A phenylalanine on a helix of the target, an ArsR family transcriptional regulator from Burkholderiales, lay at the center of the site, ringed by side chains from helices 3, 4 and 5 of a 78-residue minibinder. All structures and binding effects were computed rather than measured, and may be mistaken.

Target sequence: MSASGTSDSDRVFELAAELFGLLSAPIRLRIVCELLDGEQNVGQLTERVGASQPNLSQHLATLYRCGILARRRVGAQVWYRIANDRVQVLCEAVRDGSKI

Starting binder sequence: MSAKERVFEIVEENRDNFGEEVLKEAFKEMGFSDSEIERAIRALKKKHGEKIYEYFQENPEMAFLFVVIVKELLKEAQ

Co-folded model of the target and the binder:
């Protein structure tokens, strides 16, 4: 008879499945990878990711709301940066996989 | 050849028939135990359903992403 619901031993795997859902959209993974080397504004991201600005903005909002990205406004420009050290390390590992 | 390179080859060689066994093989190449593999796959299916394997067929790099996520999170928990 178990003392609690989902055990602590399963928590890591459940978090992995959840984080996968946030990062597994190709456009969202590309966005995070472009930000690994520093913050960028929406115009720069649009050009580098190759998506329409409305589509890009939708995915940026998702990443901002879940805490993966932070943003700041400078004049008419909105700048995004990675705000989650775990995601930073993870995406560096994915980008550098062939080198490791 | 690195473990990550072997996993990428496994995924690419099986993209037309990507299923749970291919994912298990990818985890084994990265050094996971059978217990870890079963728990990771159970959590993946619980969260995203069986249709995740159709997604991997169209986006095989995402199978690699999941394996890396599990690896990094287990390192933090240890």
């Amino acid at each position: 008879m178990s003392a609690s619901g989902t055990s602590d031993s399963d928590r890591v795997f459940e978090l992995a499945a959840e984080l996968f859902g946030l990062l597994s959209a190709p456009i969202r993974l590309r966005i995070v990878c472009e930000l690994l080397d520093g913050e960028q504004n929406v115009g720069q991201l649009t050009e580098r990711v190759g998506a329409s600005q409305p589509n890009l903005s939708q995915h940026l909002a998702t990443l901002y709301r879940c805490g993966i990205l932070a943003r700041r406004r400078v004049g008419a420009q909105v700048w995004y940066r990675i705000a989650n050290d775990r995601v930073q390390v993870l995406c560096e590992a994915v980008r550098d996989g062939s080198k490791i | 050849m690195s473990a990550k390179e072997r996993v990428f080859e496994i995924v690419e060689e099986n993209r037309d028939n990507f299923g749970e066994e291919v994912l298990k093989e990818a985890f084994k190449e990265m050094g996971f135990s059978d217990s870890e593999i079963e728990r990771a796959i159970r959590a993946l299916k619980k969260k995203h359903g069986e249709k995740i394997y159709e997604y991997f067929q169209e986006n095989p790099e995402m199978a690699f992403l999941f394996v890396v996520i599990v690896k990094e999170l287990l390192k933090e928990a240890q």

That central residue was Phe20, and the target surface around it extended to Phe13, Pro26 and a second helix bearing Leu90 and Val94. Each step made one or more substitutions in the incumbent, the best binder so far, and was judged against it.

Step 1 combined R39P, I69P and E72D. Binder Arg39 had touched target Ser9, Asp10 and Phe13, Ile69 had nestled among Ala16, Leu19, Phe20 and Leu90, and Glu72 had met Leu90. Predicted affinity was far lower, and the variant could not be placed reliably on the target. The prolines probably disrupted helices 3 and 5, although no substitution was tested separately.

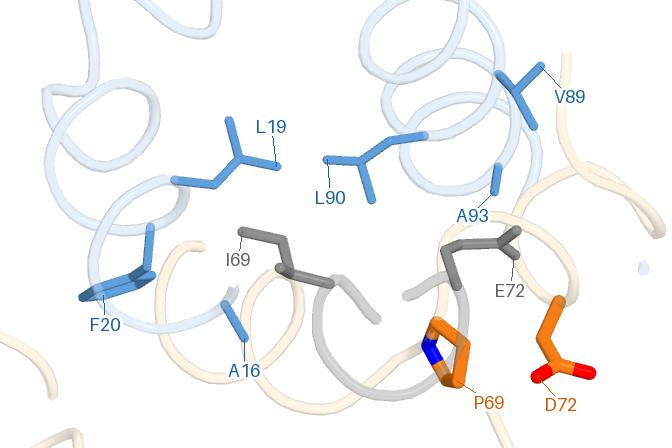
I69P and E72D are overlaid on the earlier pose near target Ala16, Leu19, Phe20 and Leu90, with old side chains gray, new ones orange and target residues blue. These views use one predicted model apiece and draw its polar contacts as dashes; the text follows the consensus of the predictions, so the two can differ.

In step 2, F64L replaced a helix 5 phenylalanine that grazed target Val94. Predicted binding was essentially unchanged, and the starting design stayed. The leucine only brushed Gly97 and Ser98, apparently trading one marginal contact for another.

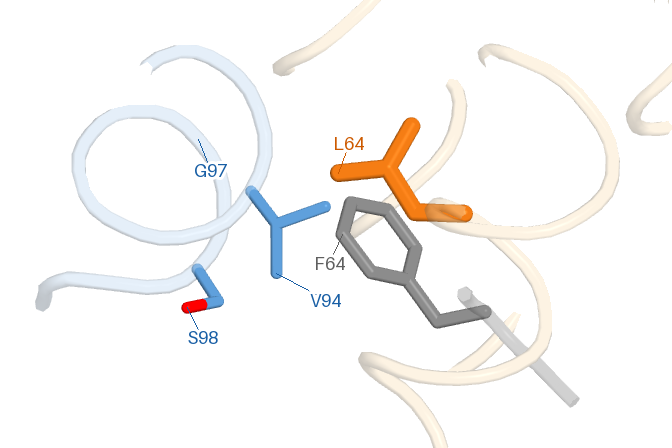
F64L is shown with target Val94, Gly97 and Ser98.

Step 3 introduced F56R in helix 4 with L73M and A77I in helix 5. Phe56 had rested on target Phe20 and Leu73 on Leu15, Ala16 and Arg86, while Ala77 scarcely reached Val12. The calculation strongly disfavored this set. Arg56 and Met73 kept the same partners and Ile77 engaged target Asp8 and Val12, but binder Tyr55 lost its hydrogen bond to the Ser24 backbone. Placing a charge against Phe20 was a plausible cost, though not an isolated one.

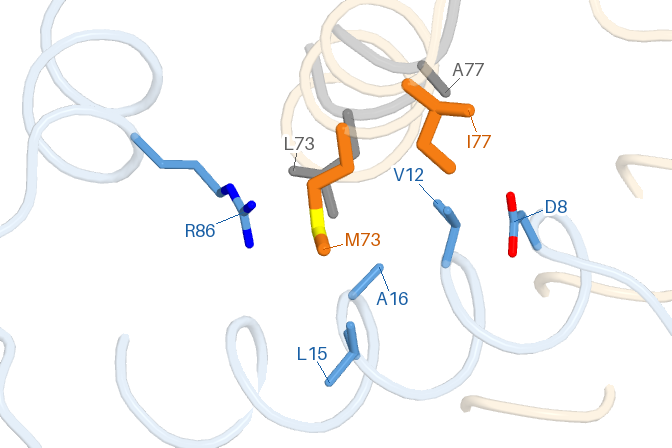
L73M and A77I appear beside target Asp8, Val12, Leu15, Ala16 and Arg86.

K47Y, M62Y and L65Q made up step 4. Lys47 in helix 3 had contacted target Ala17 and Glu18; in helix 5, Met62 had covered Phe20, Ser24 and Pro26, and Leu65 had covered Phe20, Leu23 and Ser24. The variant was predicted to bind worse. Tyr47 retained the lysine's contacts, Tyr62 gave up Pro26 while hydrogen-bonding to the Ser24 backbone, and Gln65 turned to Val94 and bonded to Ser98. The new hydrogen bonds may not have repaid the lost nonpolar packing.

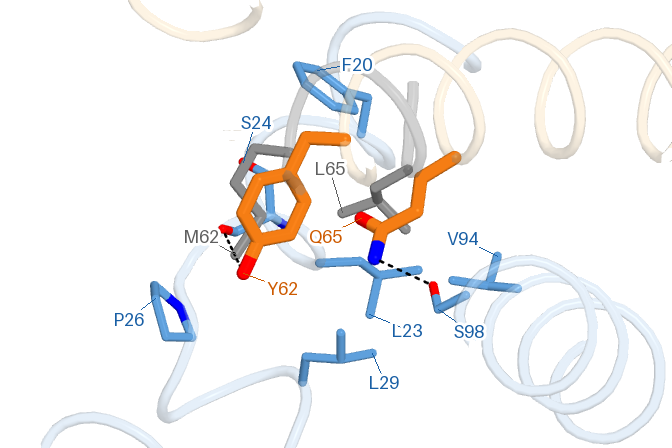
M62Y and L65Q are drawn with target Phe20, Leu23, Ser24, Pro26, Val94 and Ser98.

Step 5 tested N59R in the loop between helices 4 and 5, where asparagine had made no lasting contact. Predicted affinity was higher, and this variant became the incumbent. Arg59 lay against target Pro26, suggesting that its longer side chain reached a nonpolar ring that asparagine could not.

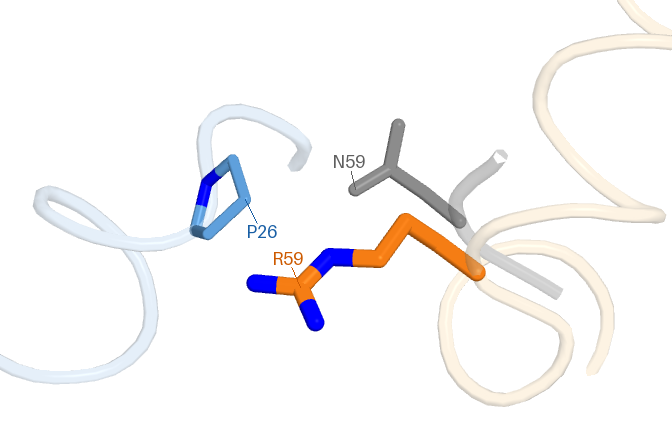
N59R is shown next to target Pro26.

In step 6, R39V removed a helix 3 arginine that formed a salt bridge with target Asp10 and leaned on Phe13. The two designs were about level by the score, so arginine was retained. Valine preserved only the Phe13 contact. The salt bridge seemed to add little, as is common for ion pairs open to water.

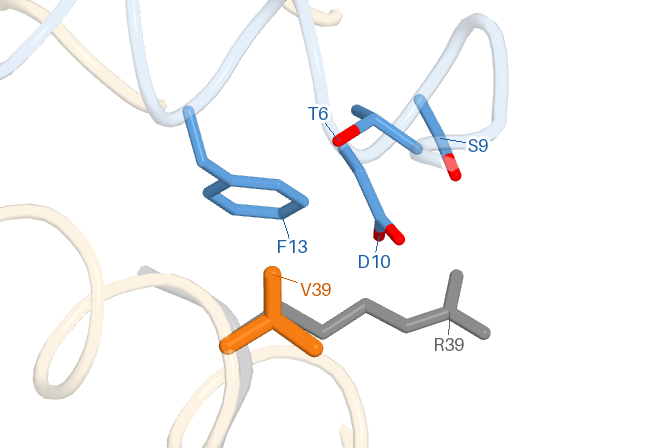
R39V appears with target Thr6, Ser9, Asp10 and Phe13.

L44E, in step 7, altered a helix 3 leucine that bordered target Phe20. The substitution was predicted to weaken binding. Glu44 no longer met the ring and only skimmed Ala17. A carboxylate is costly to strip of water, which probably made it a poor fit for this hydrophobic patch.

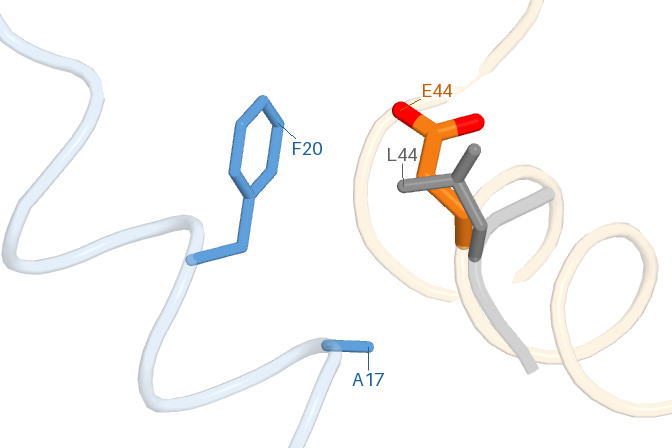
L44E is shown with target Ala17 and Phe20.

Step 8 made the conservative substitution R42K in helix 3, where arginine had no persistent target partner. The calculation showed no real preference, and the incumbent stood. Lysine was similarly unengaged and kept the same charge, which likely explained the tie. Elsewhere, binder Glu5 picked up target Ile100.

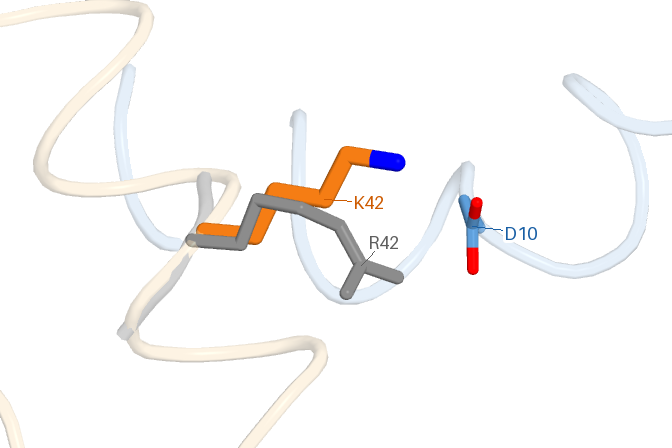
R42K is drawn alongside target Asp10.

Step 9 joined E5A, E36Q and F66P. Binder Glu5 had touched target Lys99, Glu36 had touched Phe13, and Phe66 had sat against Ala16 and Phe20. The result was far inferior by the score. Ala5 lost steady contact, Gln36 stayed on Phe13, and Pro66 kept only Phe20, while binder Met62 came away from Phe20 and Pro26. Proline lacks the backbone amide hydrogen that a helix uses, so distortion of helix 5 was a likely contributor.

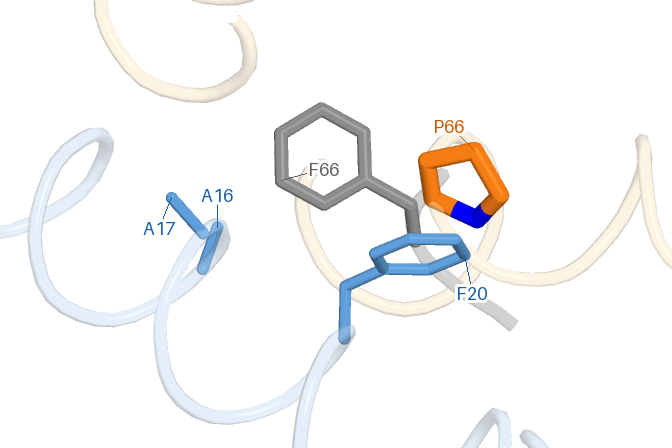
F66P appears with target Ala16, Ala17 and Phe20.

In step 10, A40V enlarged a helix 3 alanine lying against target Phe13. Predicted affinity was lower. Val40 still met Phe13, but binder Leu44 lost Phe20, despite new contacts forming elsewhere. The branched side chain may have been too bulky for this spot and nudged the helix out of position.

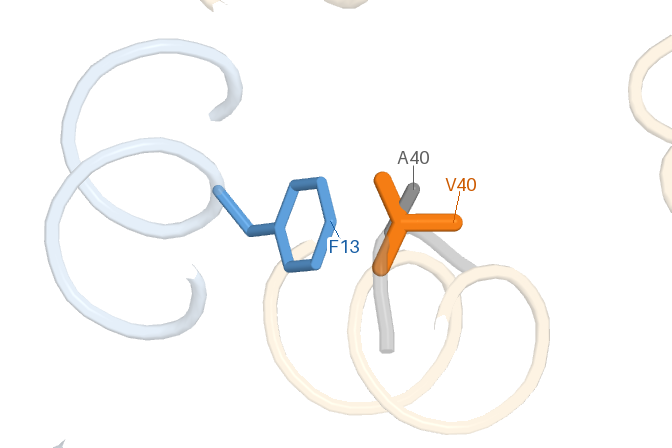
A40V is shown beside target Phe13.

Step 11 comprised Y55L, I69A and V70L. Tyr55 had hydrogen-bonded to the backbone of target Ser24, Ile69 had spanned Ala16, Leu19, Phe20 and Leu90, and Val70 had adjoined Phe13. This design was predicted to bind far worse. Leu55 met Phe20 and Leu70 kept Phe13, but Ala69 hardly reached Leu90 and Val94, and binder Leu65 lost Phe20 and Leu23. A cavity at position 69 and the missing tyrosine hydroxyl could both have contributed.

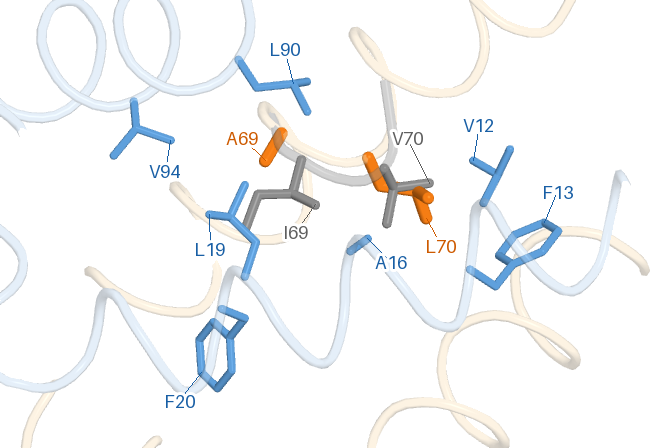
I69A and V70L are drawn with target Phe13, Ala16, Leu19, Phe20, Leu90 and Val94.

Step 12 brought together H48F, F64L and L73A. His48 in helix 3 had touched target Phe20 and hydrogen-bonded to the Ala17 backbone. Phe64 had lain on Val94 and Gly97, and Leu73 on Leu15, Ala16 and Arg86. The calculation favored the combination, and all three were carried forward. Phe48 covered Ala17, Phe20 and Gly21, Leu64 added Ser98, and Ala73 made only glancing contact with Val12 and Ala16. A phenyl ring may suit the flat surface left by alanine and glycine, but its share of the gain was not isolated.

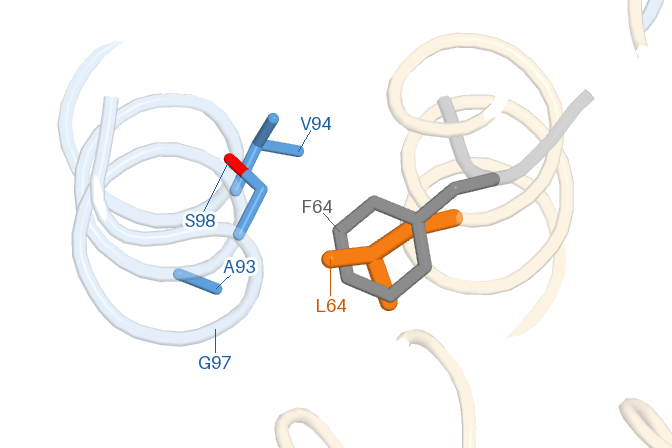
F64L appears with target Ala93, Val94, Gly97 and Ser98.

In step 13, A73L restored leucine where alanine lightly touched target Val12 and Ala16. The reversion was inferior by the score, indicating that alanine was itself preferable in this background. Leu73 regained Leu15, Ala16 and Arg86, and binder Phe66 regained Ala16, so the contacts did not explain the decline.

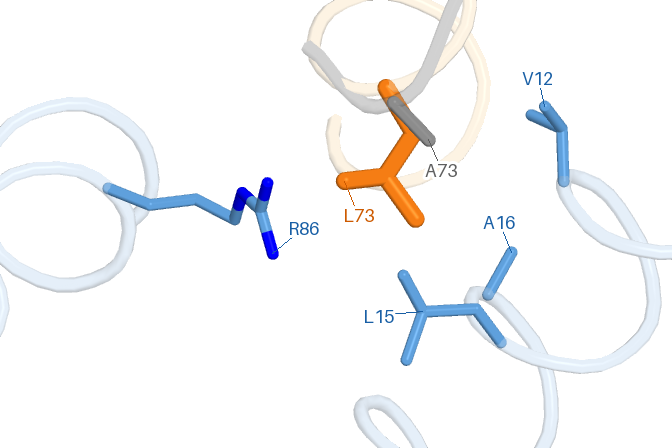
A73L is shown with target Val12, Leu15, Ala16 and Arg86.

Step 14 applied K4M to a helix 1 lysine resting on target Ala93. Predicted affinity held about steady, and methionine was not adopted. It also lay on Ala93, with some contacts gained and others lost nearby. Simply removing the positive charge appeared to offer little.

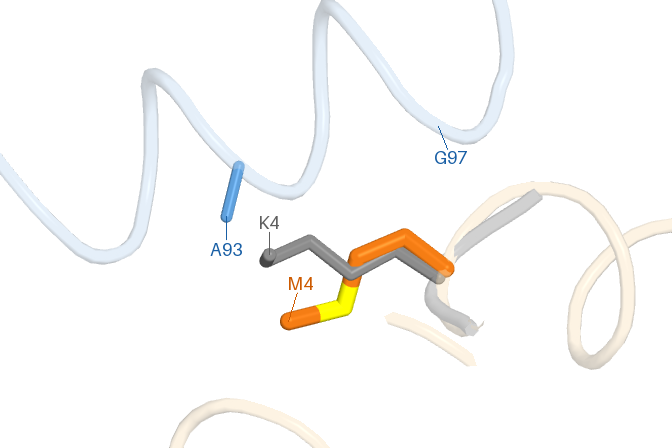
K4M is drawn near target Ala93 and Gly97.

E36A, in step 15, shortened a helix 3 glutamate that flanked target Phe13. It was neither favored nor disfavored by the calculation, leaving the incumbent in place. Alanine still reached Phe13, which suggested that the carboxylate was dispensable.

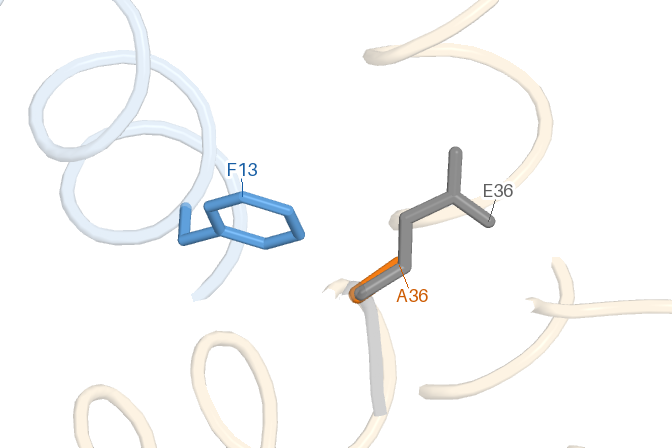
E36A appears next to target Phe13.

In step 16, K4E reversed the charge of the binder lysine that lay against target Ala93. The substitution was predicted to strengthen binding and entered the incumbent. Glu4 kept the Ala93 contact, while binder Val68 shifted from Ala93 to Val94, as it also had with K4M. The contacts therefore did not account for the gain. Because neutral methionine had made no difference, a longer-range attraction to positive target residues such as Lys99 was one possibility.

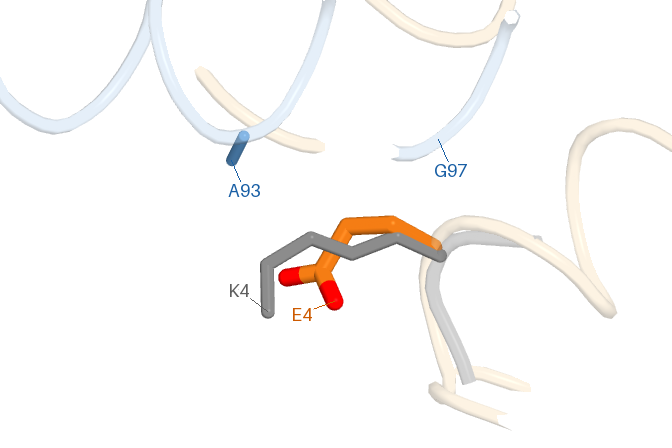
K4E is shown with target Ala93 and Gly97.

Step 17 examined R59F at the loop arginine touching target Pro26. The variant was predicted to bind about as well, and arginine remained. Phenylalanine also settled on Pro26, implying that reaching the proline mattered more than carrying a charge.

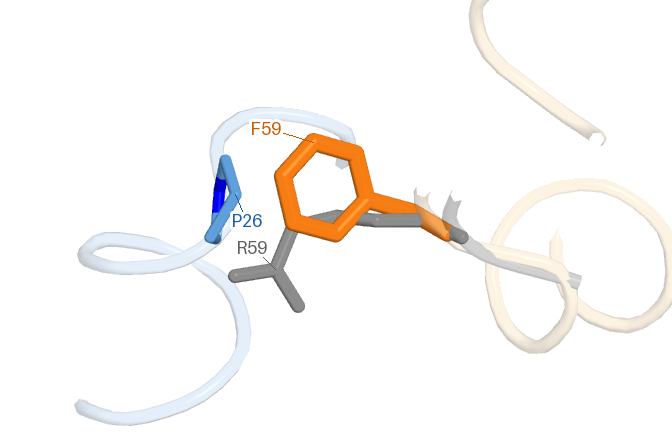
R59F is drawn beside target Pro26.

In step 18, F56D replaced the helix 4 ring that abutted target Phe20. The calculation disfavored it. Asp56 made no stable contact and binder Leu64 lost Ser98, although binder Arg42 gained a salt bridge to Asp10. Loss of nonpolar cover over Phe20 was the probable cause, consistent with the earlier variant containing F56R.

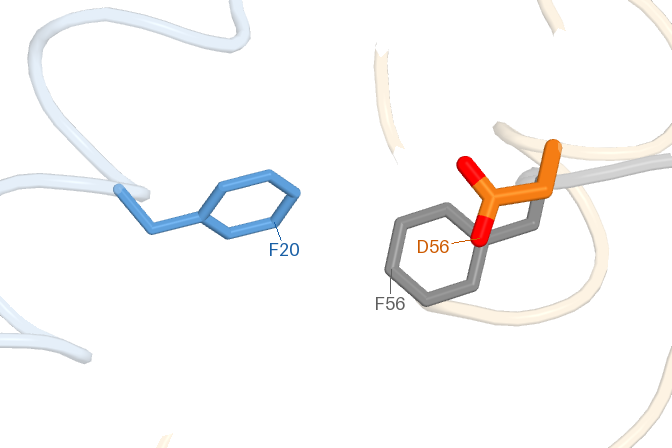
F56D appears with target Phe20.

Step 19 introduced K47H in helix 3, where lysine had stretched along target Ala17 and Glu18. Predicted affinity was little changed, and lysine was kept. His47 held Ala17 and exchanged the Glu18 contact for a hydrogen bond to Glu14, seemingly an even trade at the polar rim.

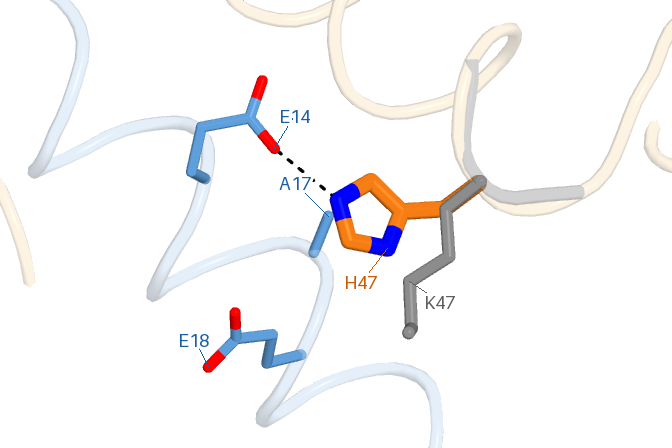
K47H is shown with target Glu14, Ala17 and Glu18.

The best design overall was the incumbent from step 16, carrying K4E, H48F, N59R, F64L and L73A. It was predicted to bind far better than the start, and its interface was modelled with confidence.

Final binder sequence: MSAEERVFEIVEENRDNFGEEVLKEAFKEMGFSDSEIERAIRALKKKFGEKIYEYFQERPEMALLFVVIVKEALKEAQ

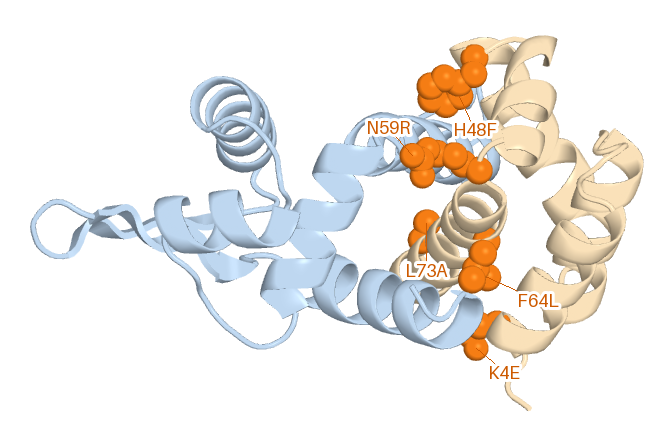
The whole final complex is shown with the target pale blue, the binder pale orange and the side chains that differ from the start as orange spheres.

Taken together, the predictions favored a hydrophobic enclosure around target Phe20. Single substitutions supported binder Leu44 and Phe56 in that role, while the evidence for Phe48, Met62, Leu65, Phe66 and Ile69 came from contacts and combined substitutions, as did that for the hydrogen bond from Tyr55 to target Ser24. Alanine was preferred to valine at binder position 40, against Phe13, and to leucine at position 73, near Val12 and Ala16. At the edges, the calculation favored glutamate at position 4 and a side chain at position 59 large enough to reach Pro26, whereas positions 36, 39, 42 and 47 tolerated the single substitutions tried. The predictions argued against charged or polar replacements for the nonpolar residues surrounding Phe20 and, on the evidence of combined substitutions, against shrinking Ile69 or placing proline within the interface helices.